# Design review: a nanobody against an ACT domain-containing protein

Charged groups and exposed backbone are costly to bury, because a binder has to replace the hydrogen bonds they make with water. That was the problem posed by this site on an ACT domain-containing protein from Eubacteriales, where a helix bearing glutamates and small hydrophobic residues runs through a loop into a polar strand.

Target sequence: MKKKEEKLSYYLIEASAVPKVYKKIIETKELLARDPDISIAEAVSRVGLSRSTYYKYKDSIFRFRDIDTKRPVTIHAKLVDRKGVLSGLLQLVSELGANIITINQSIPTDGIALLTLSISTQNLSVSIEELVEKAAVTDGISSFEILQG

Starting nanobody (VHH) sequence: QVKLEESGGGSVQTGGSLRLTCAASGRIDSNIIIGWFRQAPGKEREFVSGIFWSSGVAGYADSVKGRFTISRDNAKNTVDLQMNSLKPEDTAIYYCAAPEFRFTSTNSKDYEYWGQGTQVTVSS

Here is the predicted structure of the unmutated complex.
Amino acid sequence: MKKKEEKLSYYLIEASAVPKVYKKIIETKELLARDPDISIAEAVSRVGLSRSTYYKYKDSIFRFRDIDTKRPVTIHAKLVDRKGVLSGLLQLVSELGANIITINQSIPTDGIALLTLSISTQNLSVSIEELVEKAAVTDGISSFEILQG
Amino acid sequence: QVKLEESGGGSVQTGGSLRLTCAASGRIDSNIIIGWFRQAPGKEREFVSGIFWSSGVAGYADSVKGRFTISRDNAKNTVDLQMNSLKPEDTAIYYCAAPEFRFTSTNSKDYEYWGQGTQVTVSS
């Protein structure tokens, strides 16, 4: 009984370093996805690619989604219940290039409100660590933690 | 163990400047924050400024932003607080402080190590 398939392995290549023929593979896939009525023959012709080259690479070359950079980051913070604290934090994260997806703030207990914040970090101008450090020293932020996992 | 010693306190007139220094000795981890707090008579200890030792990221209480500047010197193991445009409201005992581990916040309860404090007095 034969049993093992070799584990598939992949490389990550910066888009600017990718040969044009591989970029054409991706372009062809995207054209086929946008127009369900276009034939493969017409799609490869528009892109400037042969059918044989498309079939050779179509199952091997993919647009990579970087999960670490594209997944929302969830943040738990404790905010002093004082005017301007929440808005100041939101302004800070937005100015650093984070896109705010959700905001959930609890009713304050003993002068502290819990905040759950989800952000996209794709356009972040600083590292996520620097964002956390800047938030941690912002007036009115009692704690600021990233949930990972 | 971290040991912290403040210096540079004193008396100045309104509008004057002082520079406080916090000398740190012992273990200083790359992720540690060094914070300055102050306590005026009859008031609670409040956050003034803090700086992360490794990255140099700094923050300030709203009441001092634009007037105070925090900096660190990794070679000397010191953190300085340059205080400009001082007001009578800045009169307090100033403390430097450090937590035992990880980043922390503006909450004084998160800091385990404290210096002895240095008096700053700003007269009218």

All structures and outcomes here were computed from modelled interfaces, and none was measured. Residues are numbered sequentially along each chain, without an antibody numbering scheme. Each candidate was made from, and compared with, the baseline, meaning the best design up to that point.

## The binder's CDR2 and CDR3 loops

The variant with S55→K in CDR2 and R102→K in CDR3 was set against the starting baseline, and its predicted binding was inferior. The pair added a positive charge and exchanged a guanidinium group for an amine. Neither design could be placed reliably on the target, so contacts could not explain the loss.

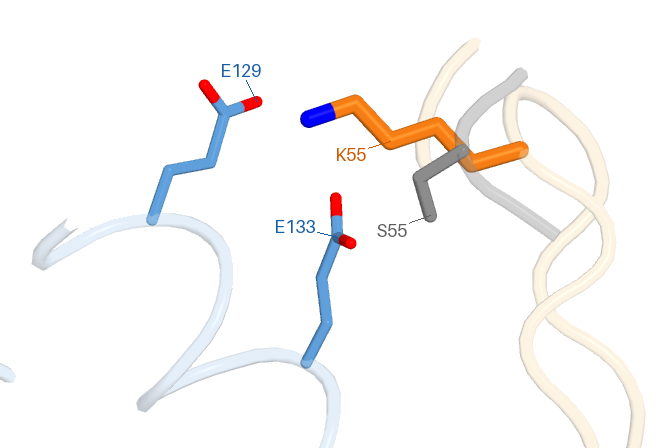
S55→K near target E129 and E133, with the old side chain gray, the new one orange and target residues blue, as in all close-ups. Throughout, dashed lines are the polar contacts of just the one model drawn; the description keeps to bonds found in a majority of the models.

Carrying V57→T in CDR2 and S108→E in CDR3, the binder was predicted to attach about as firmly as the baseline. It gained a hydroxyl and a negative charge, but its placement remained uncertain, and neither mutation was kept.

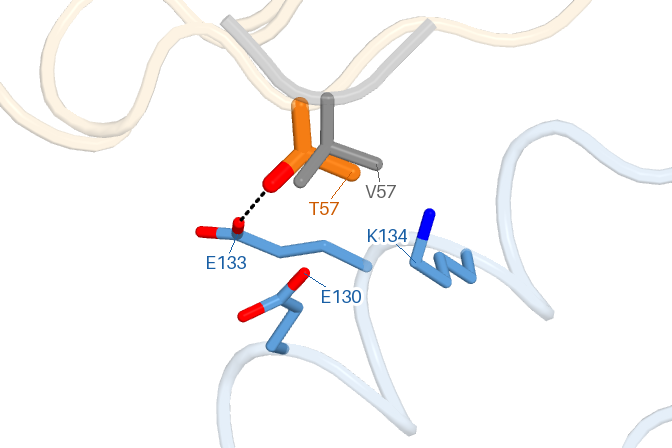
V57→T with target E130, E133 and K134.

What T104→V produced in CDR3 was weaker predicted binding. Valine has threonine's branched shape with a methyl in place of the hydroxyl, although without a dependable pose no particular bond could be blamed.

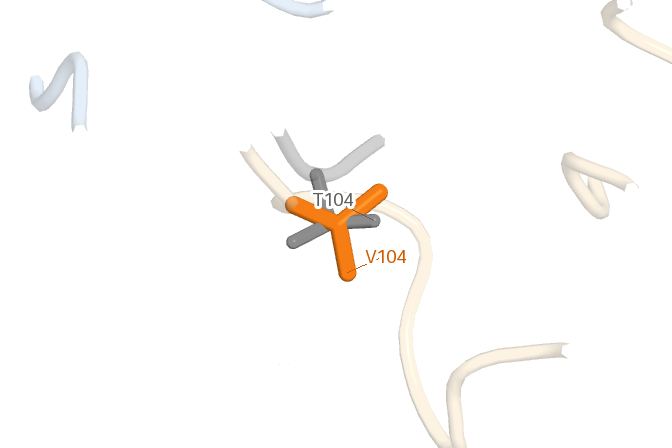
T104→V with the old binder laid onto the new pose and no target residue near enough to draw.

The predicted affinity conferred by G50→E in CDR2 trailed that of the baseline. Glutamate brought bulk and charge where there had been no side chain, but the models were too uncertain to show whether either mattered. The starting design remained the baseline.

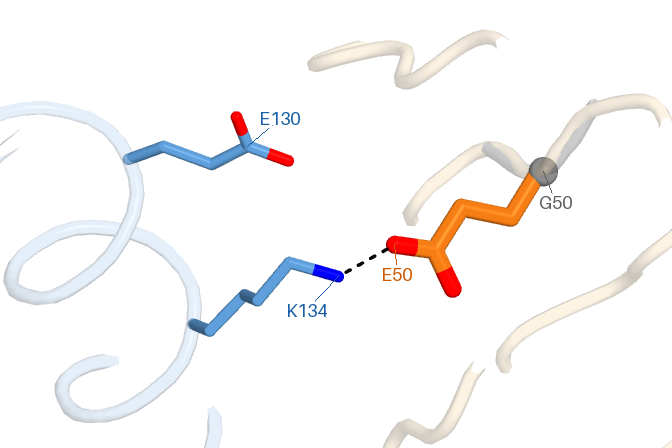
G50→E with target E130 and K134, the old binder laid onto the new pose.

## CDR3 and the target strand

F103→I in CDR3 moved predicted binding sharply upward, and this candidate became the baseline. The binder now had a well-defined pose, yet I103 made no consistent contact with the target. The benefit was presumably indirect, with the smaller, branched side chain perhaps letting the loop settle into a suitable shape. In this pose, binder T104 and T106 formed backbone hydrogen bonds with target F144 and S142, while binder F52, S55 and R102 gathered around target E133 on the helix.

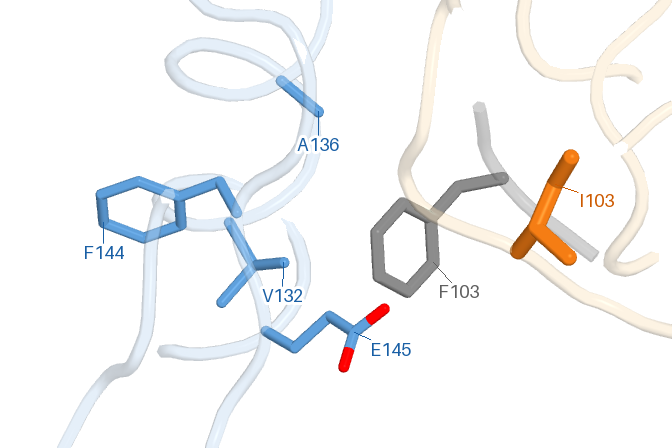
F103→I with target V132, A136, F144 and E145.

When S54→R in CDR2 and N107→S in CDR3 were set against this baseline, predicted binding was essentially indistinguishable. Position 54 had no lasting target contact as serine or arginine, and position 107 only grazed target S142 in either form. Such peripheral placement probably explained the tolerance. Neither mutation was carried forward.

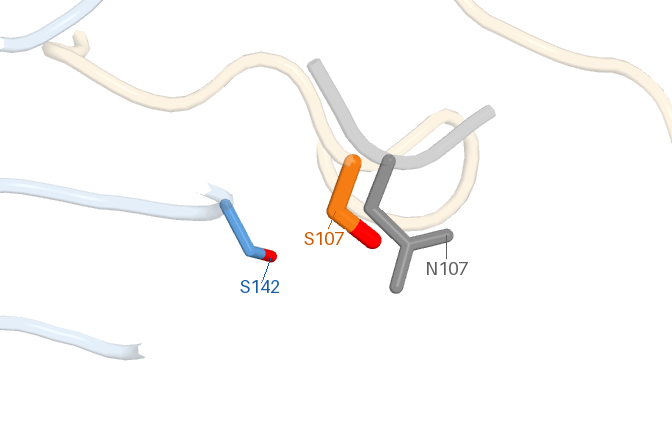
N107→S beside target S142.

## The helix face and the adjoining backbone

Carrying F52→W in CDR2, the binder was predicted to attach far less firmly. Locally the exchange looked attractive: phenylalanine had rested against target E133, whereas tryptophan also reached A136 and hydrogen-bonded to the E133 backbone. However, the pose shifted. Binder D62 lost its packing against target D139, binder R102 its packing against E133, and binder T106 its backbone bond with S142. The larger ring apparently cost more elsewhere than it gained on the helix, and the baseline stood.

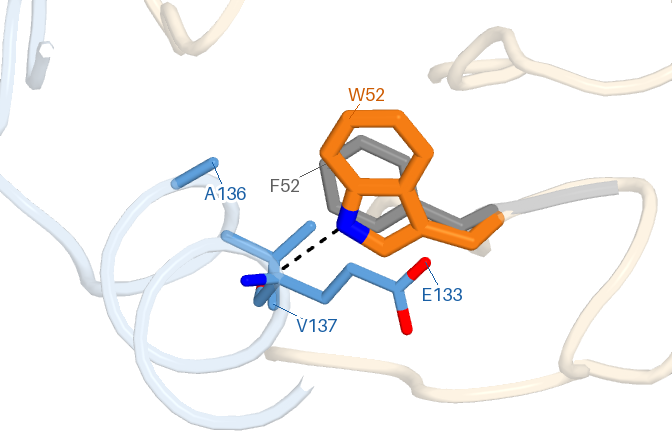
F52→W with target E133, A136 and V137, the old binder laid onto the new pose.

S105→G in CDR3 produced essentially unaltered predicted binding. Serine had hydrogen-bonded to the backbone of target S142 and lain against S143, while glycine only brushed these residues, A136 and I141. Binder F47 and F52 gained packing against target V137 and A136, respectively, and the backbone of binder T106 switched partners from S142 to I141. Meanwhile, binder R102 lost its salt bridge to E129 and its packing against E133. Gains and losses seemed to cancel, and the candidate was not adopted.

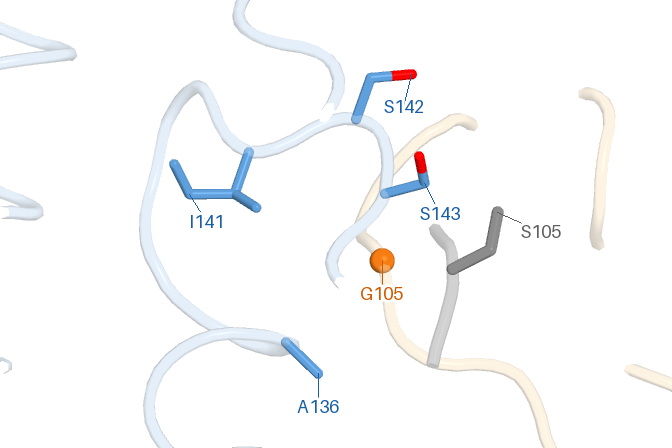
S105→G with target A136, I141, S142 and S143.

The predicted affinity conferred by F52→Y and R102→F fell far short of the baseline's. Tyrosine lay against target E133 as phenylalanine had. Binder F102 also touched E133, but lacked the arginine's packing against E129 and its salt bridges to E129 and E133, and binder S105 no longer rested on target S143. Leaving those carboxylates beside a nonpolar ring was a plausible cost, although a penalty from the tyrosine hydroxyl could not be excluded.

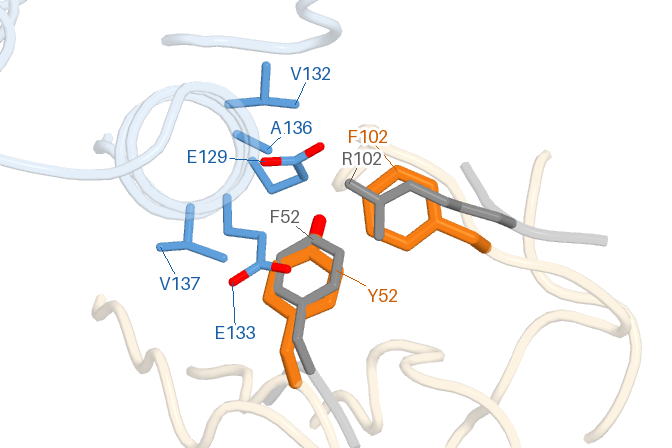
R102→F and F52→Y with target E129, V132, E133, A136 and V137.

S55→K and R102→K, now made on the I103 baseline, sent predicted binding steeply downward. Binder S55 had hydrogen-bonded to target E133, and R102 had paired with E129 and E133, but the variant could not be placed with confidence. Extra positive charge was thus no guarantee of a fit to this acidic patch. Side-chain length and bonding geometry may have mattered more, though the two mutations were not separated.

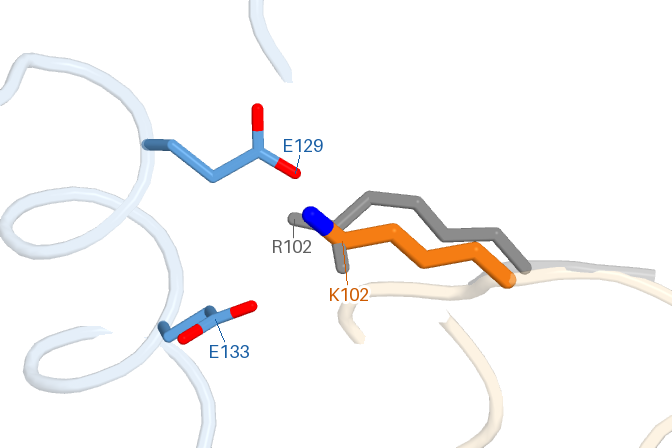
R102→K with target E129 and E133, the variant laid onto the earlier design's pose.

## Around the end of the helix

The variant with G59→M in CDR2 and N107→H in CDR3 was compared with the baseline, and its computed binding was far inferior. Binder G59 had skimmed target V137, and N107 had skimmed S142. With larger residues at both positions, no reliable pose emerged. Crowding near the helix was one possible cause, but the histidine could also have contributed.

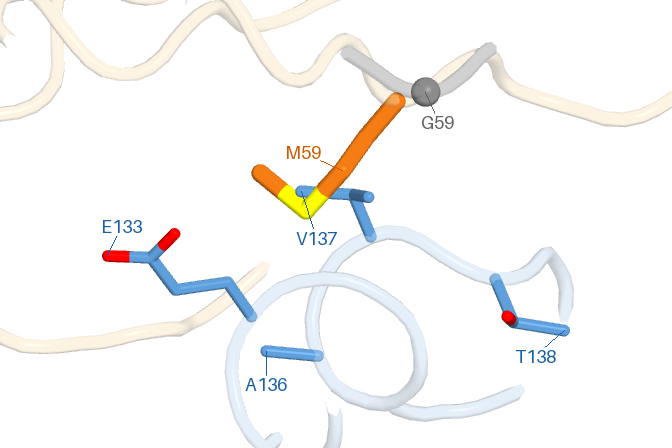
G59→M with target E133, A136, V137 and T138, the variant laid onto the earlier design's pose.

With F52→H and G59→M, the binder was expected to hold the target much less firmly. Histidine put a smaller, more polar ring where F52 had met target E133, and the pose again became uncertain. The shared methionine suggested that position 59 had little room beside target V137, although it was never tested alone.

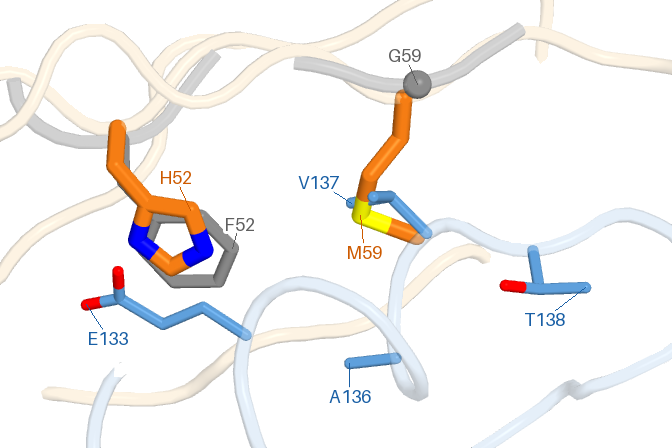
F52→H and G59→M with target E133, A136, V137 and T138, the variant laid onto the earlier design's pose.

## Between helix and strand

T104→V, repeated on the I103 baseline, produced much weaker predicted binding. Binder T104 had nestled against target V132 and A136 while hydrogen-bonding to the F144 backbone through both its own backbone and its side chain. The valine variant had no trustworthy pose. Because the two residues are nearly the same shape, the missing hydroxyl was the likeliest cause, consistent with the earlier loss from this mutation.

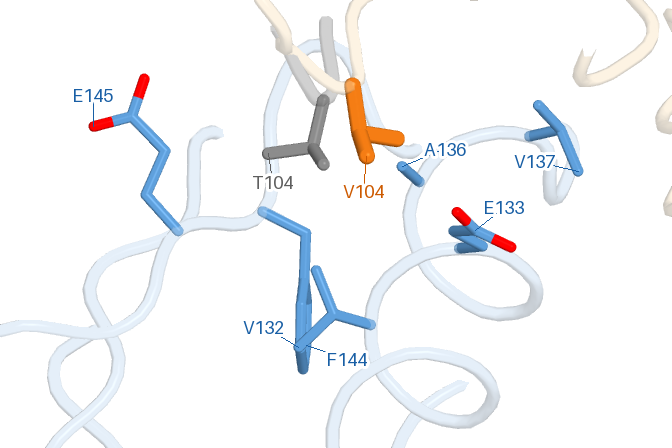
T104→V with target V132, E133, A136, V137, F144 and E145, the variant laid onto the earlier design's pose.

The modelled affinity conferred by S55→N and T106→I trailed the baseline's by a wide margin. Binder S55 had bonded to target E133, and T106 to the backbone of I141 and S142, whereas the variant's placement was unresolved. Isoleucine could not supply threonine's side-chain bond to I141, and asparagine changed the reach of the polar group at position 55. Either might have accounted for the loss.

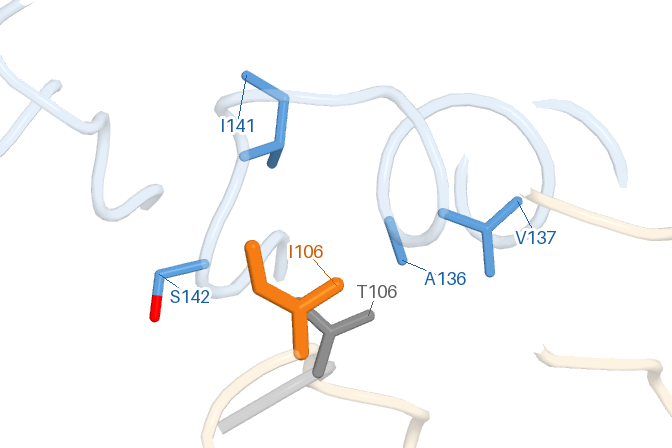
T106→I with target A136, V137, I141 and S142, the variant laid onto the earlier design's pose.

Together, F52→W and S105→G moved predicted binding upward, and both were carried into the baseline. W52 again lay against target E133 and A136 and bonded to the E133 backbone, while G105 gave up serine's hold on S142 and S143 for glancing contacts. Binder I33 in CDR1 gained packing against A136 and V137, and T106 gained a backbone-to-backbone bond with I141. The improvement came even though binder R102 lost its salt bridges to E129 and E133 and its packing against E133.

Alone, the tryptophan had been strongly unfavorable and the glycine neutral, so the benefit belonged to the combination. The new T106 bond appeared in both glycine-bearing candidates, suggesting that a more flexible CDR3 could keep its grip on the target backbone while the larger ring settled on the helix.

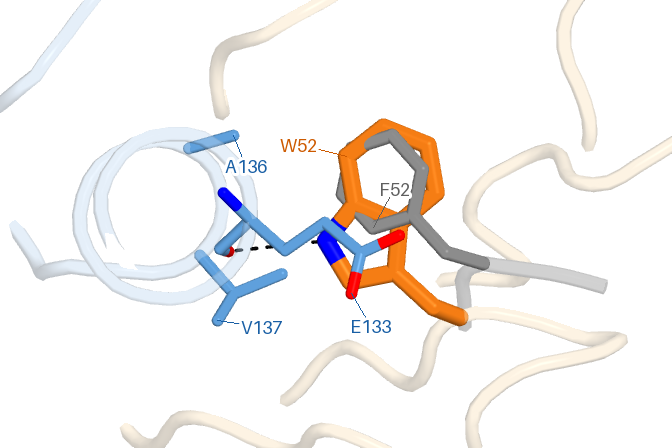
F52→W with target E133, A136 and V137.

## The whole interface

The best design carried F52→W, F103→I and S105→G. Its interface was modelled with confidence, and its predicted binding was far better than that of the starting nanobody.

Final sequence: QVKLEESGGGSVQTGGSLRLTCAASGRIDSNIIIGWFRQAPGKEREFVSGIWWSSGVAGYADSVKGRFTISRDNAKNTVDLQMNSLKPEDTAIYYCAAPEFRITGTNSKDYEYWGQGTQVTVSS

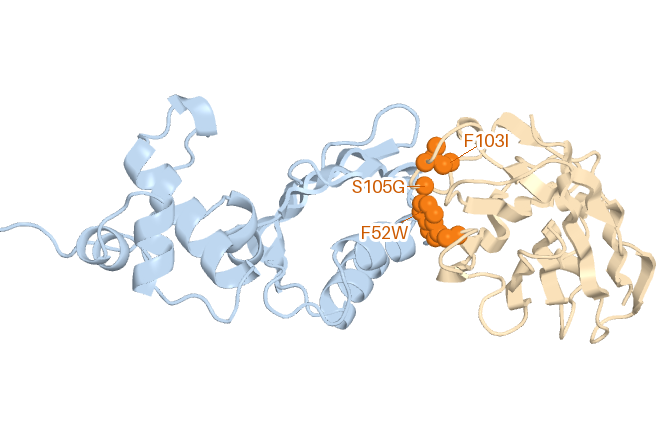
The final complex, with the target pale blue, the binder pale orange and the side chains that differ from the start as orange spheres.

On the target helix, the predictions favored neutral hydrogen-bonding partners for E133, supplied by binder N31 and S55, with V57 lying against E133 and K134. They also favored hydrophobic cover for target A136 and V137, supplied by binder I33, F47 and W52. Along the loop and strand, threonines at binder positions 104 and 106 combined packing with hydrogen bonds to the backbone of target F144 and I141, and binder N107 bonded to S142. Binder D62 made a backbone hydrogen bond with target D139, but left like charges close together.

Isoleucine was strongly preferred to phenylalanine at binder position 103, and tryptophan at 52 was favored only alongside glycine at 105. The clearest changes to avoid were removal of the T104 hydroxyl, W52 without that glycine and, on the starting design, glutamate at 50. Paired mutations argued more tentatively against larger residues at 55 and 59, a nonpolar residue at 106, and replacement of R102. Overall, the predictions favored short polar side chains and close hydrophobic packing over added positive charge.